# Side-chain swaps in a nanobody against a Thermofilum thioredoxin domain-containing protein

The target is a thioredoxin domain-containing protein from Thermofilum.

Target sequence: MRGTERLEEGLSQNGVYVYGAGRWVLSEKIPLDADGFYVVYFSNTMCGACRKFNETWFKLTKELSGATFVVVLCDWFARSCRSETAKRLFEIFDVHVSPTLVFLVRENGKITRMYKHEGTITAEGFLAVFDAFKRALGEK

Starting nanobody (the binder), numbered sequentially along the chain: EVQLVESGGGQVETGGSLRLSCQASGSLSSLYLVAWFRQRPGKEREFVATIMSSDGSTTYGSSVKGRFTISRDNAKSTVYLQMNSLKPEDTAVYYCYAALRRSESWGQGTQVTVSS

Here is the predicted structure of the unmutated complex.
Amino acid sequence: MRGTERLEEGLSQNGVYVYGAGRWVLSEKIPLDADGFYVVYFSNTMCGACRKFNETWFKLTKELSGATFVVVLCDWFARSCRSETAKRLFEIFDVHVSPTLVFLVRENGKITRMYKHEGTITAEGFLAVFDAFKRALGEK
Amino acid sequence: EVQLVESGGGQVETGGSLRLSCQASGSLSSLYLVAWFRQRPGKEREFVATIMSSDGSTTYGSSVKGRFTISRDNAKSTVYLQMNSLKPEDTAVYYCYAALRRSESWGQGTQVTVSS
Repeated sequence: MRGTERLEEGLSQNGVYVYGAGRWVLSEKIPLDADGFYVVYFSNTMCGACRKFNETWFKLTKELSGATFVVVLCDWFARSCRSETAKRLFEIFDVHVSPTLVFLVRENGKITRMYKHEGTITAEGFLAVFDAFKRALGEK
Repeated sequence: EVQLVESGGGQVETGGSLRLSCQASGSLSSLYLVAWFRQRPGKEREFVATIMSSDGSTTYGSSVKGRFTISRDNAKSTVYLQMNSLKPEDTAVYYCYAALRRSESWGQGTQVTVSS
């Protein structure tokens, strides 16, 4: 097994991935420092519901714009995680359910809006929350 | 877990107004957001408007902004969609949606028909 793989070739390595230029790229650092709108997907390799949700996630993130899309992947939450960066994010966001989505906006160096959804969500529900965040940001 | 019931749909002439209601089975404060979607025959559901439970902030789809207003009455556990300056293109089934921390809910839908 190679030490790193792209998510589009199969999600098998614990880590933090950021979508850009049509592909998912492994990040060595927590990629939430810049101001902007983020959607963060917390996933576990041992999670069956996550494997089902991946289809929705990858489809929507290829179609949507206006946010930075991030995947945080561990084997089983922070306690069984082979990536220190991913483990840290599970701890920071207190993630104990998978899949979990966090929608957040960072402005002037701080999180000004956040919604954490625990468990699966439909494509329509994802879009409802996504549009609420994106349009609020765009209107101000 | 939460039930949503829409009402207020009907038939109206172009330029007219309607107010839709979405009554939740529990307190609105237990919801994260409430949104309206609509679906024209043979098309996918599209976003119309959202109100955030925490601060009451609102957002709108571009095709309805300036014509539609989403609001709430916490005492009645009800979210409203005031639809003004209606156009034939607004003809659709309108659905109420709520997001909660661990679930999501959809109403049954209410038909709005705008005639020329």

All structures and binding outcomes here come from computation, not experiment.

## Trial 1: Y32F + L100A

In the starting design, the initial reference, Y32 of CDR1 lies against target M114 and Y115 and hydrogen-bonds to the M114 backbone. L100 of CDR3 uses its backbone to bond with target Y115 and H117.

Swapping both to give Y32F + L100A raises predicted affinity, and the pair enters the reference. F32 gives up M114 and nestles among target Y115, V129 and F133, while binder T50 loses contact with target A132. A100 keeps the backbone bonds. A nonpolar ring plausibly suits this hydrophobic patch, but neither swap can be credited alone.

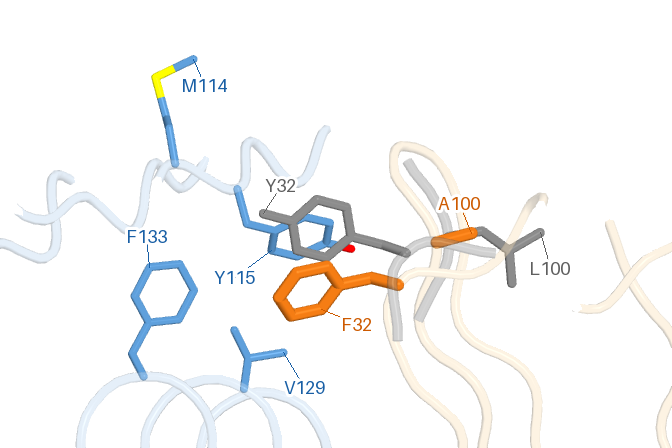
Y32F + L100A near target M114, Y115, V129 and F133, with old side chains in gray, new ones in orange and target residues in blue. Each close-up shows one of several predicted models, with close polar atoms joined by dashes; the discussion ignores those that don't recur across predictions.

## Trial 2: Y97D

Binder Y97, at the base of CDR3, rests on G125 and A128 of a target helix. With aspartate in its place, the design ranks far worse, and the reference stands.

No reliable binding pose emerges. A short, charged side chain is probably a poor cover for a helix face with no complementary charge at this spot.

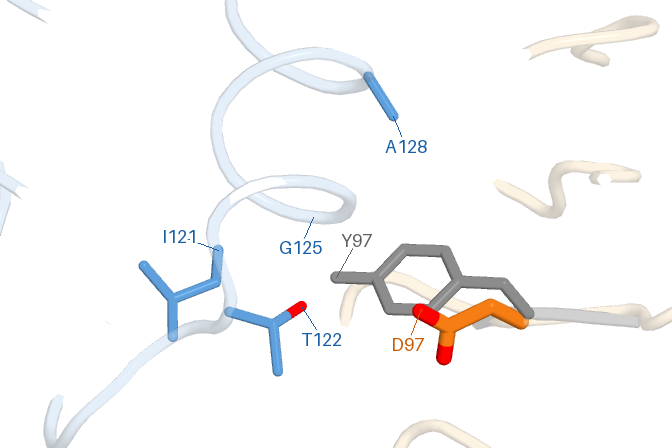
Y97D overlaid on the reference pose, with target I121, T122, G125 and A128.

## Trial 3: R101N

R101 in CDR3 lies along target E118, forming a salt bridge and a backbone-to-backbone hydrogen bond with it, but also sits near the like-charged target K116. The calculation strongly disfavors R101N, so arginine stays.

N101 retains only the backbone bond. The salt bridge and the long side chain's contact with E118 appear to outweigh any repulsion from K116.

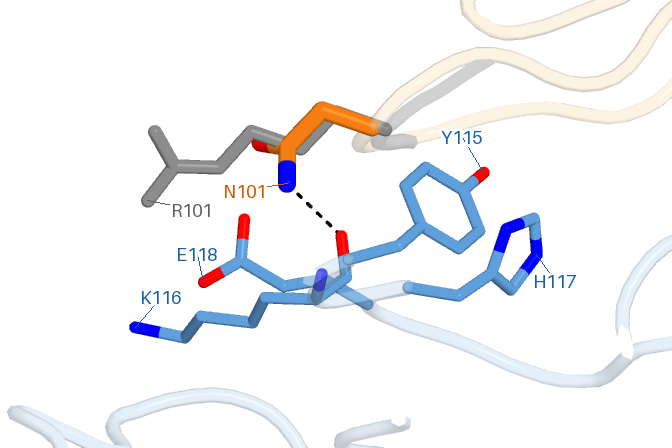
R101N beside target Y115, K116, H117 and E118.

## Trial 4: F32V

This swap puts valine in place of the CDR1 ring that touches target Y115, V129 and F133. Predicted affinity falls, and F32 is retained.

V32 reaches only Y115. Elsewhere, binder F47 gains contacts with target D131 and A132, binder S57 bonds to target R113, and binder T59 loses target R135. Valine is hydrophobic but seems too short to span the patch.

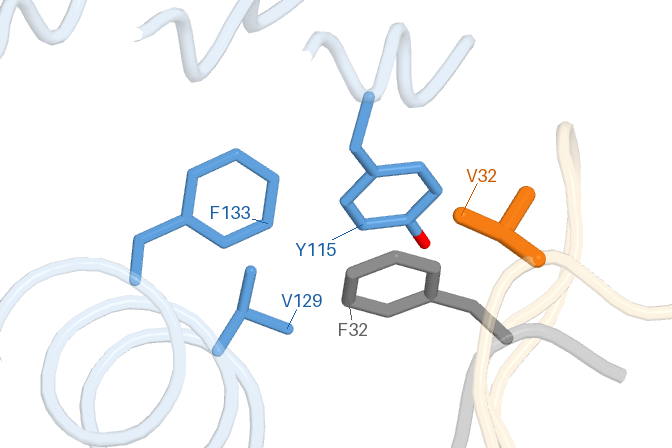
F32V with target Y115, V129 and F133.

## Trial 5: L33W

L33 of CDR1 contacts V129 on the target helix. Its tryptophan variant underperforms by a wide margin in silico and is dropped.

The model cannot place this binder with confidence. The bulky indole probably does not fit where leucine meets the helix.

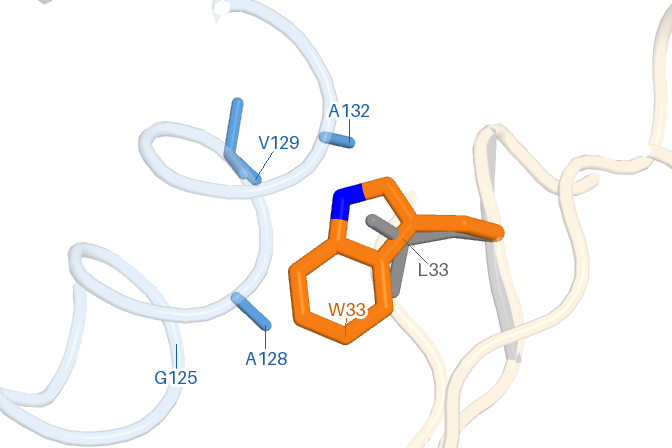
L33W overlaid on the reference pose, with target G125, A128, V129 and A132.

## Trial 6: R102T

R102 in CDR3 leans on target E118 and supplies a second salt bridge to it. R102T ranks far below the reference, which is unchanged.

T102 still touches E118 but cannot pair with its charge, suggesting that the ionic interaction is what counts here.

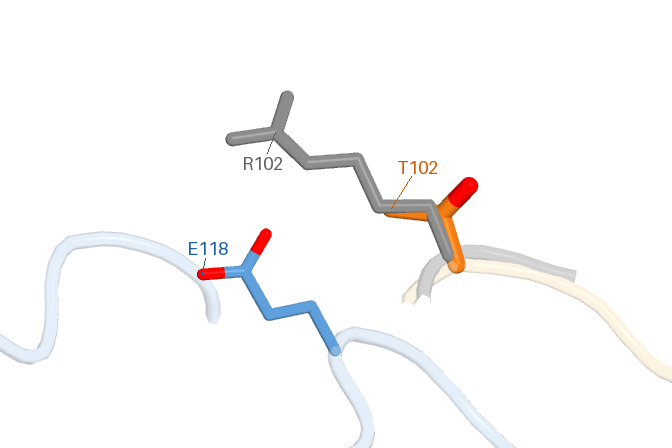
R102T next to target E118.

## Trial 7: Y97F

Y97F removes just the hydroxyl from the binder ring that covers target G125 and A128. The swap is disfavored by the calculation and is not kept.

F97 preserves both contacts and adds target V129, while binder R102 no longer nestles against target E118. These changes do not clearly explain the decline. The hydroxyl may matter, although no hydrogen bond to the target is seen for it.

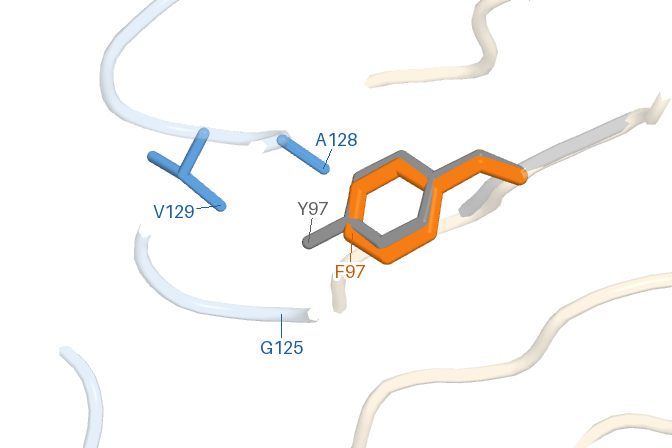
Y97F with target G125, A128 and V129, the old binder overlaid on the new pose.

## Trial 8: Y97K + R102Y

Two CDR3 residues change together: Y97, which lies over target G125 and A128, and R102, which pairs with target E118. Predicted affinity falls steeply, and neither swap is adopted.

The variant has no dependable pose. It lacks both the ring at 97 and the positive charge at 102, so either loss, or both, could be responsible.

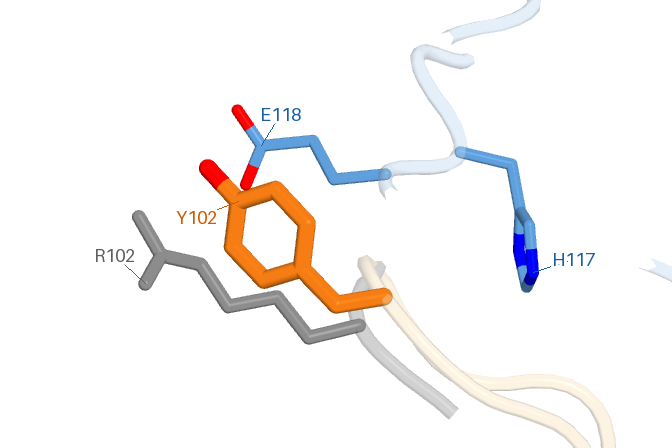
R102Y overlaid on the reference pose, with target H117 and E118.

## Trial 9: M52L

M52 in CDR2 only grazes target R113 and A132. With leucine there, the design outperforms the reference in silico and replaces it.

L52 makes firm contact with A132. Its branched, less flexible side chain may settle more readily on the small nonpolar surface of the alanine.

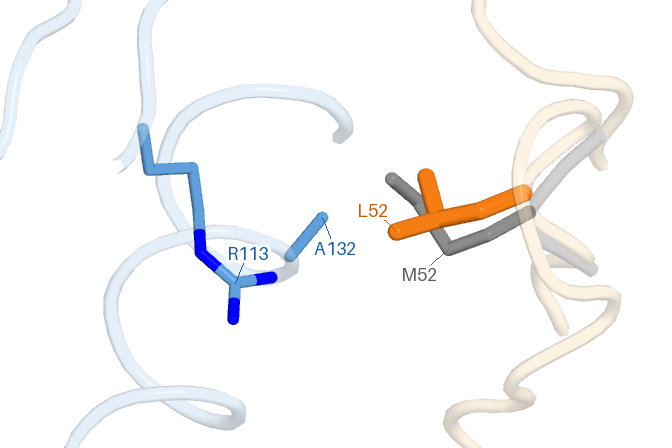
M52L near target R113 and A132.

## Trial 10: T59L

T59, also in CDR2, touches target R135. T59L ranks better and is carried into the reference.

L59 keeps R135 and extends to target D131, one helical turn away. Although both are charged, their side chains have nonpolar carbon segments, which leucine probably covers better than threonine does.

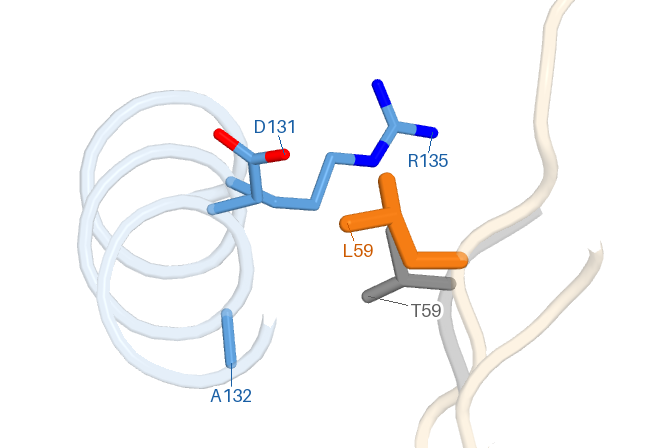
T59L alongside target D131, A132 and R135.

## Trial 11: S103M

S103 of CDR3 makes only glancing contact with target H117. Methionine leaves predicted affinity essentially unchanged, so the reference keeps serine.

M103 likewise just brushes H117. Binder T58 gains a backbone hydrogen bond to target R135 and binder R101 now touches target K116, while binder R102 loses its close fit against target E118. These shifts apparently cancel or matter little.

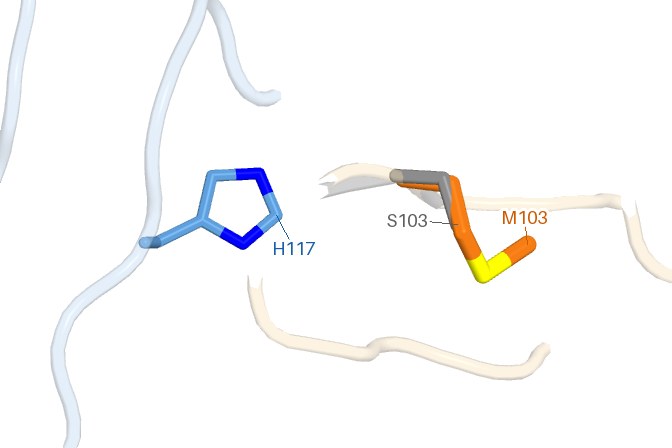
S103M near target H117.

## Trial 12: E104F

E104 in CDR3 sits against target loop residues I121 and T122, hydrogen-bonding to both the backbone and side chain of T122. E104F is heavily disfavored by the calculation and set aside.

No credible pose is found. Phenylalanine cannot replace those hydrogen bonds, and its ring may also crowd the loop.

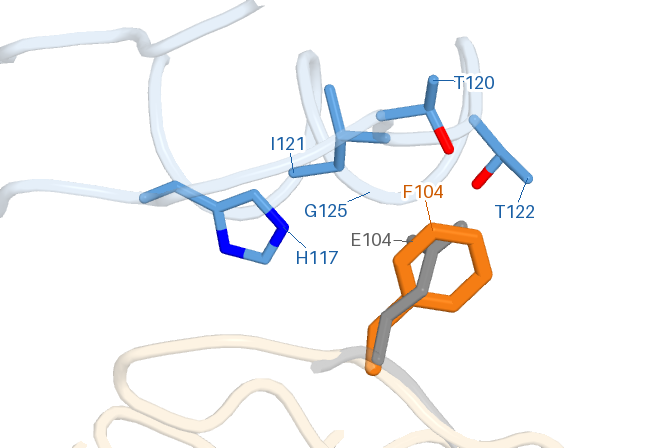
E104F overlaid on the reference pose, with target H117, T120, I121, T122 and G125.

## Trial 13: L59F + A99G

L59 of CDR2 spans target D131 and R135, while A99 of CDR3 lightly touches target Y115 and V129. The double swap ranks far worse, leaving the reference as it is.

F59 trades D131 for target A136 while keeping R135, and G99 only skims Y115. Binder L52 loses target A132, and binder F37 gains target A128. The larger ring may displace CDR2, or glycine may loosen CDR3; this trial cannot separate the two.

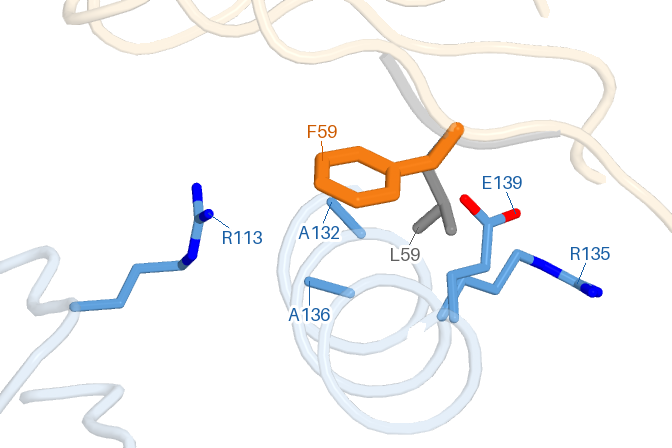
L59F with target R113, A132, R135, A136 and E139, the old binder overlaid on the new pose.

## Trial 14: A99Y

Here tyrosine replaces binder A99, whose methyl group just reaches target Y115 and V129. Predicted affinity falls sharply, and alanine remains.

The model finds no convincing pose. Alanine's light contact probably does not mean there is room for a large ring.

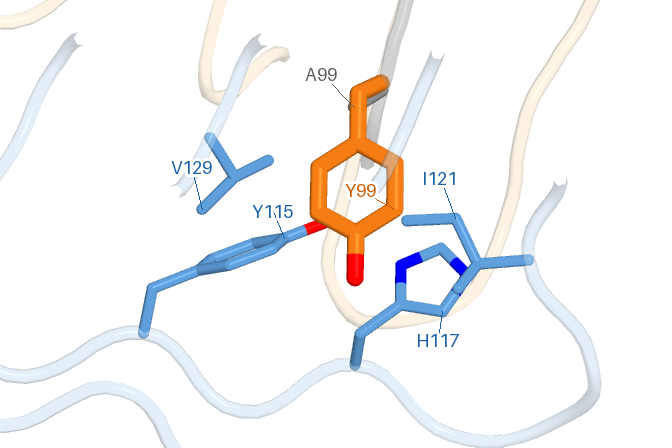
A99Y overlaid on the reference pose, with target Y115, H117, I121 and V129.

## Trial 15: S103F

Binder S103, at the fringe of target H117, now becomes phenylalanine. This variant outperforms the reference in silico and takes its place.

F103 is still only in marginal contact with H117. As with methionine, binder R102 loses its close fit against target E118, though the salt bridge persists. The contacts do not explain the gain.

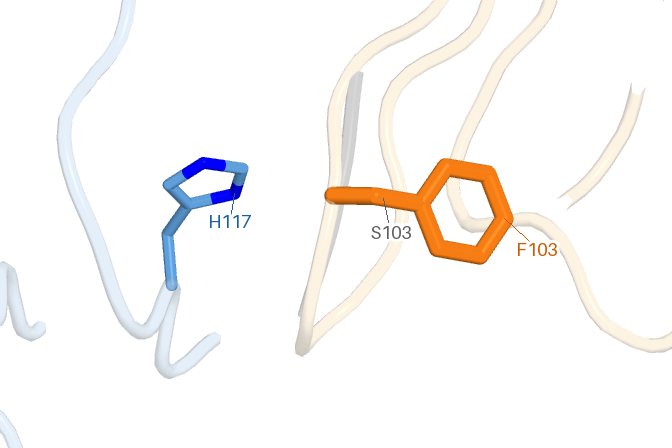
S103F near target H117.

## Final design and target preferences

The best design carries Y32F + M52L + T59L + L100A + S103F. It ranks far better than the start, and its interface is predicted with confidence.

Final sequence: EVQLVESGGGQVETGGSLRLSCQASGSLSSLFLVAWFRQRPGKEREFVATILSSDGSTLYGSSVKGRFTISRDNAKSTVYLQMNSLKPEDTAVYYCYAAARRFESWGQGTQVTVSS

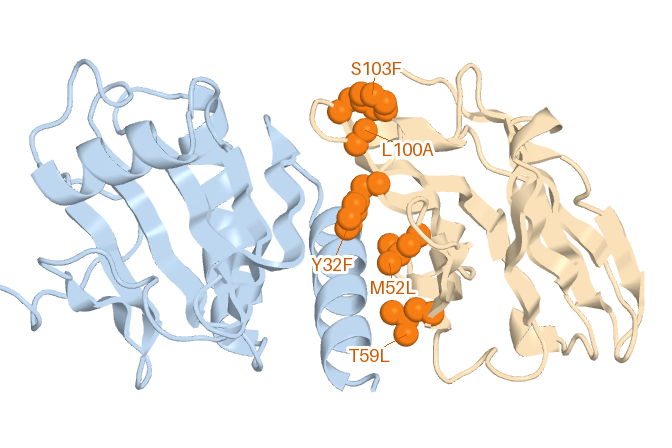
The final complex, with the target in pale blue, the binder in pale orange and side chains that differ from the start as orange spheres.

Along the target's strand and adjoining loop, the predictions favor charge pairing and hydrogen bonds. Binder R101 and R102 pair with target E118, binder E104 bonds to target T122, and the backbone of binder A100 holds target Y115 and H117.

Around the target helix, they favor mostly nonpolar side chains of matched size: phenylalanine at binder 32 for target Y115, V129 and F133, tyrosine at 97 over target G125, and leucines at 33, 52 and 59 along the face from target A128 to R135. Binder framework residues F37, R45 and W106 meet target E124, R45 through a salt bridge, though none was varied. Phenylalanine at binder 103 is also favored, for unclear reasons.

On the binder, the predictions argue against neutralizing 101, 102 or 104, shrinking 32, replacing Y97 with a charged residue or even phenylalanine, and putting large rings at 33 or 99.